# Nanobody loops against a Flavobacteriaceae DUF2147 protein

A phenylalanine on a short loop, set between two tyrosine-bearing strands, is the most distinctive residue of the site described here. It belongs to a DUF2147 domain-containing protein from Flavobacteriaceae, and the sequence below may be just one domain of that protein.

Target sequence: MKKNITLLLLFFTLSISAQDIFGKWQTINNKGEEKSIVKIYEENGVVYGKIIKINDQSKVNALCTECEGDNYNKPILGLVIIKDAVKDGEYYKHGTILDPQNGNTYKLRLALNEKGQLQVRGYLGFIYSTQYWEKVK

Starting nanobody (VHH): QVKLQESGGGLVQPGESLTLSCAVSVRIDQSILVGWYRQAPGKQREMVASIIYDGITFYLDSVKGRFTVSRDNTKNTVKLQMNSLKPEDTAIYYCNAEILRDLRLRDYWGQGTQVTVSS

Modelled complex:
Amino acid sequence: MKKNITLLLLFFTLSISAQDIFGKWQTINNKGEEKSIVKIYEENGVVYGKIIKINDQSKVNALCTECEGDNYNKPILGLVIIKDAVKDGEYYKHGTILDPQNGNTYKLRLALNEKGQLQVRGYLGFIYSTQYWEKVK
Amino acid sequence: QVKLQESGGGLVQPGESLTLSCAVSVRIDQSILVGWYRQAPGKQREMVASIIYDGITFYLDSVKGRFTVSRDNTKNTVKLQMNSLKPEDTAIYYCNAEILRDLRLRDYWGQGTQVTVSS
């Protein structure tokens, strides 16, 4: 009886799961400017991210004129910019991120940091760039 | 504004050494690839040596074993040690930085420094 109560207390202390990457994120560039809101979601274990809001009202009708293929001239609002990422340890990797301003895609790594920010890392060869996005309620 | 300033060029005899230095006006981190290029008269500019933040280096085959690229992040500098210089090393040497920032690749060049190896 008393051992089972002790095990229940241990399970309560271990029951807090880590925050996951899914939901709405405020994108913030390296200058500290808030640019858009991206919804990150999963379908069958595969991670995607869609632009659901553009913070600058004068740009809400912008098109991806530099995009290639199926994304050419799509509205930036509603564009899926994160594709095909999958969980790999503490990271989400093996996917890509599209920059709608230049139409380029980069290898992607996503992770949560200890502050609850989403670390968004894009790679070009051996160099990379990182942004930190803030959770939106 | 990213600025690159080369120094250390000059006139030397064959077999002598020079050290080139490139001062980079922004912090050298994992977003930056810094390289040395050279251009002799009538020739295309060619990569000589480059270095990433992790210390991985790349070299033109004709300079391997003679040239060494290194960086000092506390001084935001990248150096090219050029040993056993030959007349064919005569060129204007340029510092270059490729910077990936906010998922945008940008390319920056210094004004160059002349290296002349007498024949």
């Amino acid at each position: 009886m008393k051992k089972n109560i002790t095990l229940l207390l241990l399970f309560f202390t271990l029951s807090i799961s880590a925050q996951d990457i899914f939901g709405k994120w405020q994108t913030i560039n390296n200058k500290g400017e808030e640019k858009s809101i991206v919804k990150i979601y999963e379908e069958n274990g595969v991670v995607y991210g869609k632009i659901i809001k553009i913070n600058d009202q004068s740009k809400v009708n912008a098109l991806c004129t530099e995009c290639e293929g199926d994304n050419y001239n799509k509205p930036i609002l509603g564009l899926v910019i994160i594709k095909d990422a999958v969980k790999d340890g503490e990271y989400y990797k093996h996917g890509t991120i599209l920059d709608p301003q230049n139409g380029n895609t980069y290898k992607l790594r996503l992770a949560l940091n200890e502050k609850g920010q989403l670390q968004v890392r894009g790679y070009l060869g051996f160099i990379y760039s990182t942004q930190y996005w803030e959770k939106v309620k | 504004q990213v600025k690159l300033q080369e120094s250390g060029g000059g006139l030397v005899q064959p077999g002598e050494s020079l050290t080139l230095s490139c001062a980079v006006s922004v912090r050298i981190d994992q977003s930056i690839l810094v390289g040395w290029y050279r251009q002799a008269p009538g020739k295309q500019r060619e990569m000589v040596a480059s270095i990433i933040y992790d210390g991985i280096t790349f070299y033109l085959d004709s300079v391997k074993g003679r040239f060494t690229v290194s960086r000092d992040n506390t001084k935001n500098t990248v150096k090219l040690q050029m040993n056993s210089l030959k007349p064919e090393d005569t060129a204007i040497y340029y510092c270059n930085a490729e910077i990936l920032r906010d998922l945008r690749l940008r390319d920056y060049w210094g004004q160059g420094t002349q290296v002349t190896v007498s024949s």

All complexes were modelled, and every binding outcome is a prediction drawn from those models, not a measurement. Residues are numbered sequentially along each chain, without an antibody numbering scheme. Substitutions always refer to the binder, and each design was compared with the parent sequence, meaning the best one up to that point.

## CDR1 and CDR3

Design 1 combined S31→L in CDR1 with E98→V and R101→H in CDR3. The starting nanobody could not be placed reliably on the target, so the old residues had no known partners. The design underperformed the parent sequence in silico. Trading polar and charged side chains for mostly less polar ones left the placement uncertain.

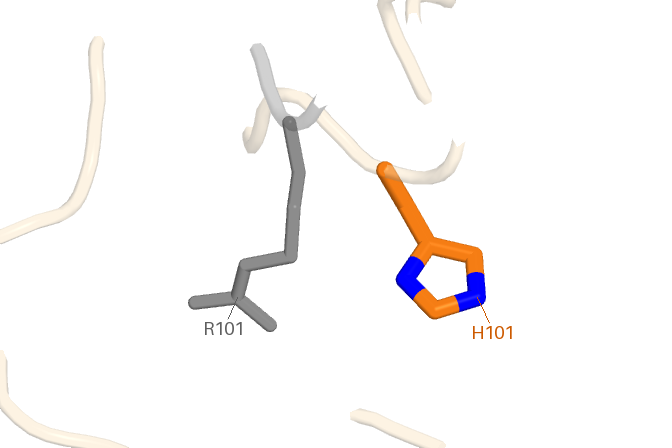
R101→H, with the old side chain in gray and the new one in orange; target residues, blue in these close-ups, are too distant to be drawn here. Only one of the repeated predictions is pictured each time, with dashes for its possible hydrogen bonds; the description keeps to bonds found in a majority of the models.

Design 2 made Q30→W, L100→W and D102→T, again at positions without established contacts. In silico, the parent sequence outperformed it. Tryptophans offer broad surfaces for burial, but the model found no dependable place for these two.

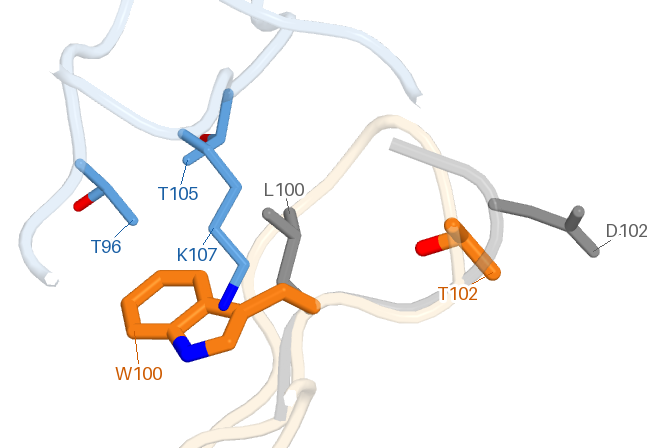
L100→W and D102→T, shown with target T96, T105 and K107.

Q30→E, S31→Y and L103→F made up design 3, and none of the replaced residues had a defined partner. This set underperformed in silico. An extra acid and two aromatic rings yielded no trustworthy complex from which to read a cause.

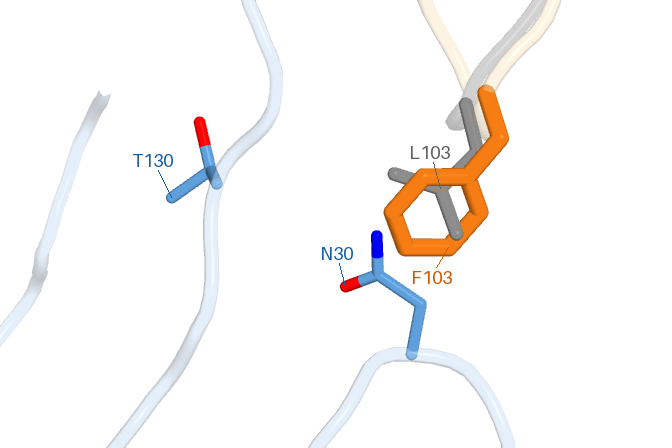
L103→F, shown with target N30 and T130.

Design 4 stayed within CDR3, whose contacts were unknown, with L100→I, R101→L and L103→F. It underperformed the parent sequence in the predictions. The loop became more hydrophobic without settling on the target, which suggests that greasiness alone was not enough.

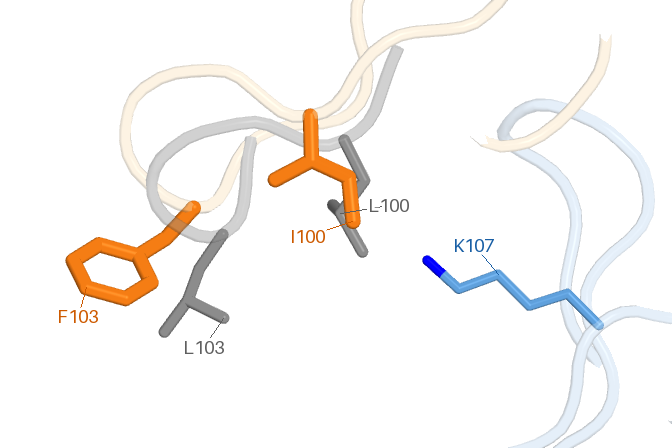
L103→F and L100→I, shown with target K107.

In design 5, S31→D accompanied R101→P and D102→P, all replacing residues with no assigned contacts. The computed result was again an underperformance. Consecutive prolines restrict a loop's shape and remove backbone hydrogen-bond donors, but with the binder's position unresolved, their effect could not be judged.

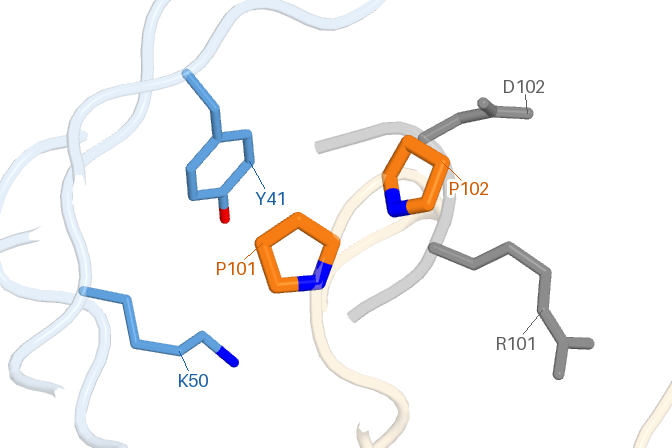
D102→P and R101→P, shown with target Y41 and K50.

## Across the three CDRs

Design 6 put one substitution in each loop: L33→Y, I52→V and R101→Y. What the original side chains touched was undetermined. The parent sequence outperformed this design in silico. Tyrosines can both pack and hydrogen-bond, yet these gained no credible partners.

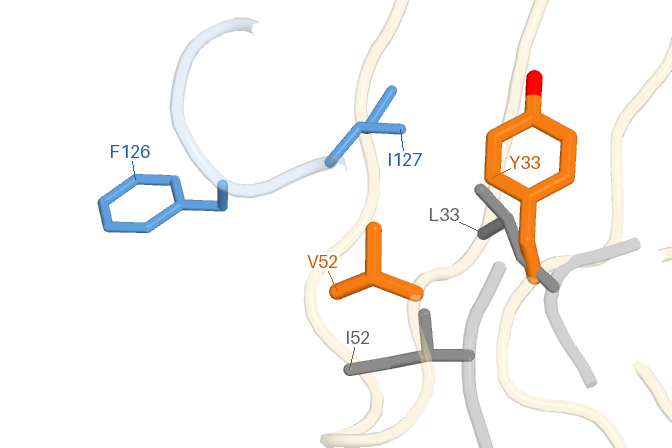
I52→V and L33→Y, shown with target F126 and I127.

Design 7 carried Q30→N, S31→M and L103→F, at positions with no mapped contacts. It underperformed in silico. A shorter amide, a flexible thioether and a phenyl ring still gave no well-defined complex, so contacts could not explain the decline.

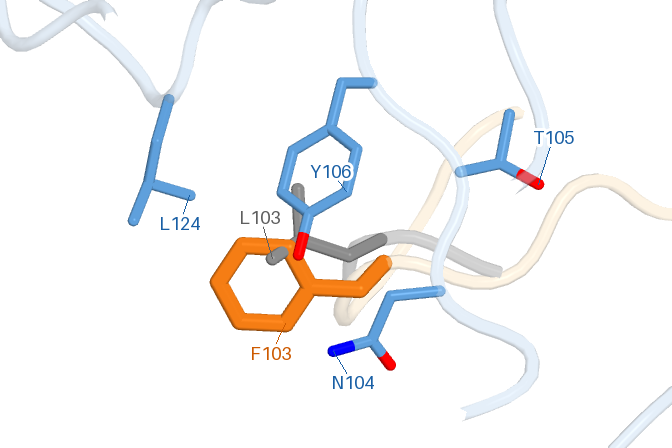
L103→F, shown with target N104, T105, Y106 and L124.

For design 8, the CDR3 substitutions were L100→K, D102→N and L105→F, and the old residues likewise lacked known partners. Modelling had it underperforming the parent sequence. Adding a lysine and neutralizing an aspartate made the loop more positive, but its placement stayed doubtful.

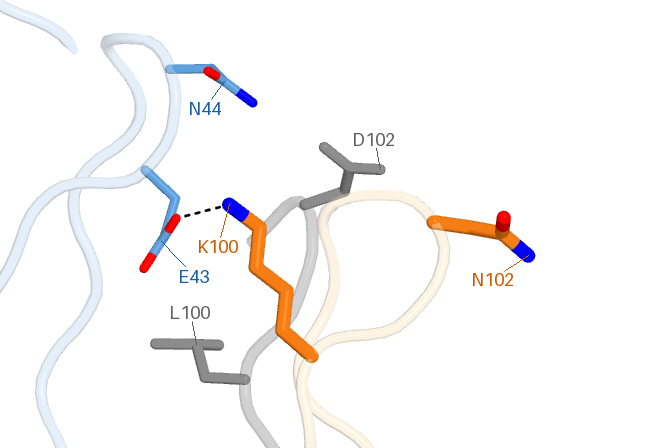
L100→K and D102→N, shown with target E43 and N44.

Design 9 brought together Q30→S, L100→F and R104→S, replacing residues whose contacts were also undefined. It outperformed the parent sequence in silico by a wide margin, and all three substitutions were carried forward.

The nanobody now had a definite position. Its F100 lay against target Y106, Y123, L124, I127, Y128 and S129. Binder S30 rested on target Y128 and hydrogen-bonded to it, including a link between the two backbones, while binder S104 made no lasting contact.

The phenyl ring plausibly suited this largely aromatic and aliphatic patch. Size and shape may both have mattered, since tryptophan, isoleucine and lysine at position 100 had given no such fit, albeit alongside other substitutions. The two serines may have eased crowding, and the gain cannot be assigned to any one change.

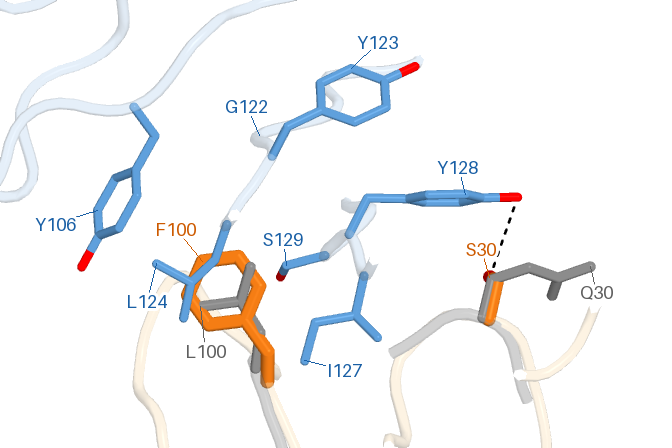
L100→F and Q30→S, shown with target Y106, G122, Y123, L124, I127, Y128 and S129.

Design 10 introduced I32→V, I52→V and I56→R. In the new parent sequence, I32 grazed target I127, I52 lay against target F126, and I56 had no persistent partner. The design underperformed heavily in silico, and no reliable complex remained. Each valine is one carbon smaller than the isoleucine it replaced, which may have loosened packing around F126 and I127, though the arginine's part could not be separated here.

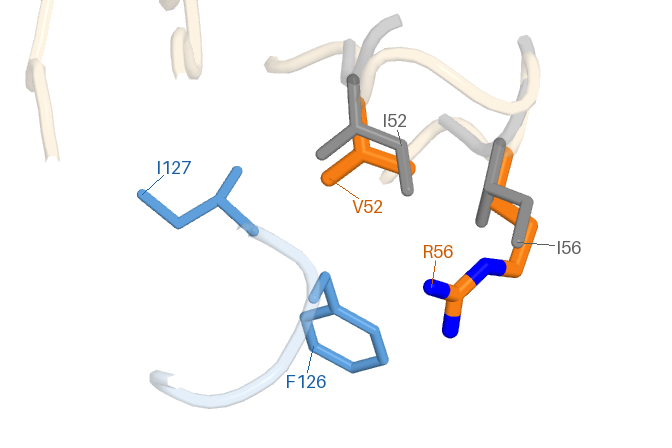
I52→V and I56→R, shown with target F126 and I127.

## CDR3 and the neighboring loops

Design 11 consisted of F58→W, D102→I and L103→K. Binder F58 had contacted target F126. Binder D102 had sat against target N29 and N30, with hydrogen bonds to the N30 backbone, to Q131 and, through its own backbone, to S129. Binder L103 had packed against target I97, D99 and Y106, while its backbone bonded to target N102, Y106 and S129.

The parent sequence far outperformed this design in silico, and the new residues could not be positioned with confidence. Isoleucine cannot make aspartate's side-chain hydrogen bonds, and lysine brings a charge where leucine had packed, even if target D99 is nearby. Either change, or the larger ring at 58, could have disrupted the fit.

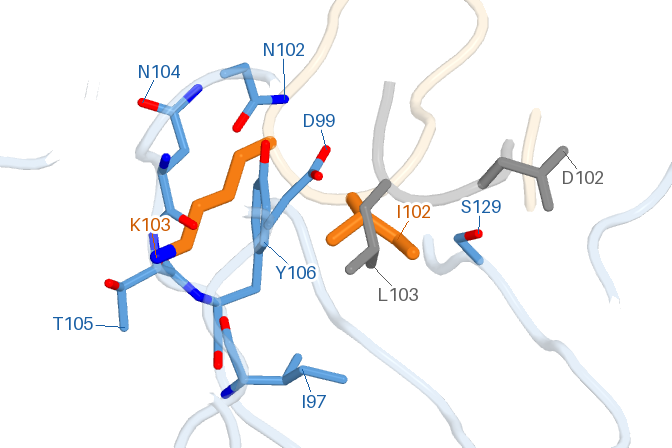
L103→K and D102→I, shown with target I97, D99, N102, Y106 and S129.

Design 12 applied S31→A, F100→L and L105→I. Binder S31 had only brushed target I127 and Y128, F100 had covered target Y106 and the stretch around L124 and I127, and L105 had leaned on target L124. The design underperformed sharply in silico, and its placement became uncertain. Leucine offers less flat surface than phenylalanine, so this reversal is the likeliest cause, although the other two substitutions may have contributed.

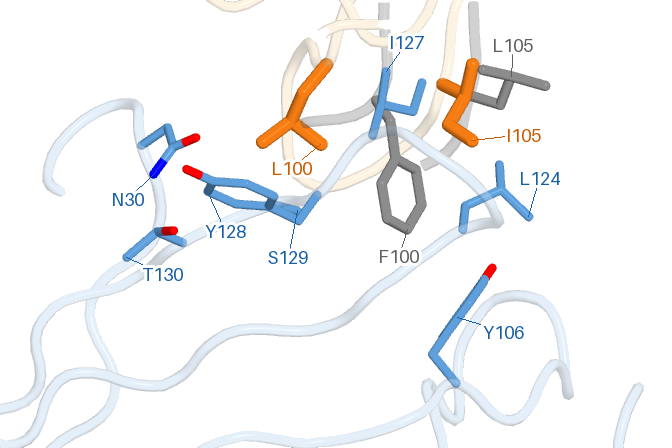
F100→L and L105→I, shown with target Y106, L124, I127, Y128 and S129.

F58→Y, L103→H and L105→E formed design 13. The old side chains had met target F126, the I97, D99 and Y106 cluster, and L124, respectively. A large computed underperformance followed, with no dependable new contacts. Every substitution made a nonpolar packing residue more polar, and burying such groups, especially a glutamate beside L124, was probably costly.

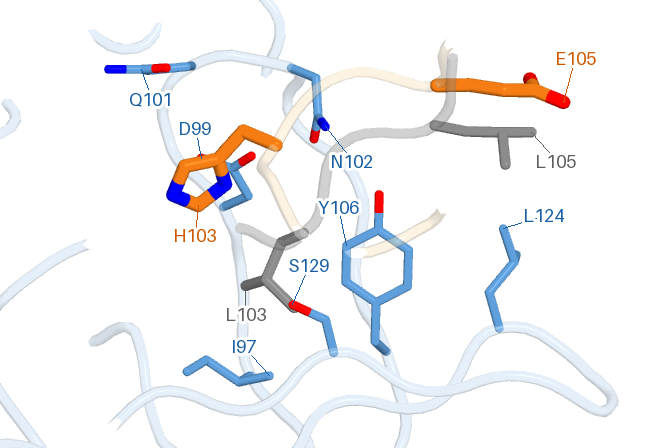
L103→H and L105→E, shown with target I97, D99, Y106, L124 and S129.

Design 14 joined I32→P and L33→A with L103→F. Both CDR1 residues had made glancing contact with target I127, and L103 had been seated against target I97, D99 and Y106. This design greatly underperformed the parent sequence in silico, leaving the complex poorly defined. Proline and alanine may have reshaped CDR1, or the ring may have been too bulky for leucine's place. L103→F had also appeared in three earlier underperforming designs, but never alone.

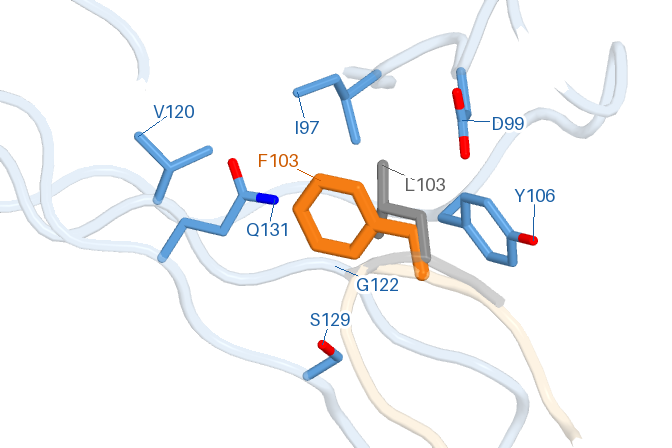
L103→F, shown with target I97, D99, Y106, V120, G122, S129 and Q131.

Design 15 used I52→E, R101→S and D102→S. Binder I52 had packed against target F126, R101 had just reached target N30 and S129, and D102 had hydrogen-bonded to target N30, S129 and Q131. In silico the parent sequence outperformed it by a long way, and the model lost its clear placement. Glutamate is a poor partner for a phenyl ring, and serine may have been too short to reproduce the aspartate's side-chain bonds.

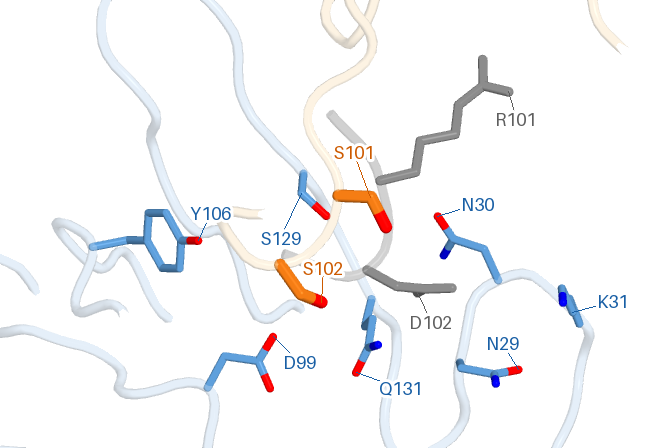
D102→S and R101→S, shown with target N29, N30, K31, S129 and Q131.

Design 16 combined I56→R, E98→L and L105→P. Binder I56 had lacked a stable contact, E98 had skimmed target I127, and L105 had rested on target L124. The design strongly outperformed the parent sequence in silico, and all three substitutions were kept.

Binder R56 now lay against target F126, L98 packed against I127, and P105 maintained the contact with L124. Elsewhere, binder Y53 gained packing on target Y128, while S30 lost a hydrogen bond to that residue but kept the backbone link.

Leucine probably suited the nonpolar I127 better than a charged glutamate did, and proline may have stiffened CDR3 in a useful shape. Arginine can lie flat against an aromatic ring, but I56→R had also been part of design 10, so it did not ensure a gain. The three contributions were not separated.

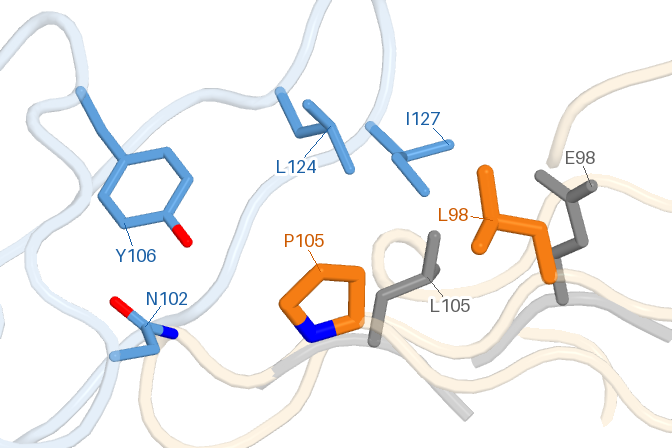
L105→P and E98→L, shown with target N102, Y106, L124 and I127.

## The whole interface

Design 16 was the best overall, far outperforming the starting nanobody in silico with a confidently modelled interface. It carried Q30→S, L100→F and R104→S from design 9, together with I56→R, E98→L and L105→P.

Its sequence: QVKLQESGGGLVQPGESLTLSCAVSVRIDSSILVGWYRQAPGKQREMVASIIYDGRTFYLDSVKGRFTVSRDNTKNTVKLQMNSLKPEDTAIYYCNALIFRDLSPRDYWGQGTQVTVSS

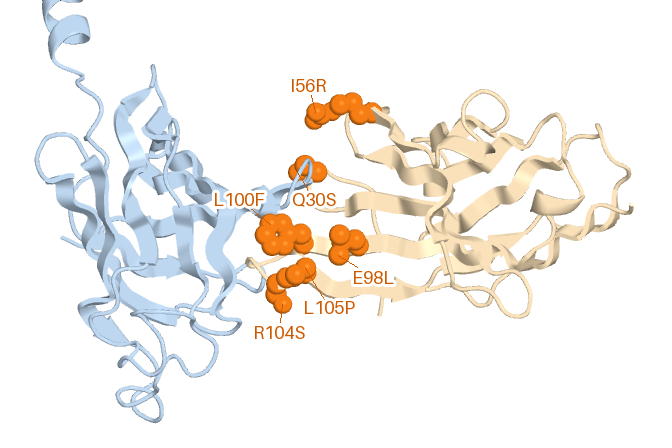
The whole final complex, with the target in pale blue, the binder in pale orange and the side chains that differ from the start as orange spheres.

The predictions favored a binder that covered the target's stretch from G122 to S129 with well-fitted, mostly nonpolar side chains. At the center, they favored phenylalanine at binder position 100, spanning that stretch and Y106. Around it, binder I52, R56 and F58 met target F126, while L33, I52 and L98 met I127, and P105 met L124. Target Y128 took packing from binder Y53 and a backbone hydrogen bond from the small S30.

The more polar side of the site favored aspartate at binder 102, bonding to target N30, S129 and Q131. Next to it, leucine at 103 fitted against target I97, D99 and Y106 while its backbone made hydrogen bonds.

The models disfavored designs that shrank F100 or I52, replaced D102, put charged or aromatic residues at 103, or placed an acid at 52 or 105. Because substitutions always came in groups, these are cautions about combinations, and whether any of these nanobodies really binds remains unknown.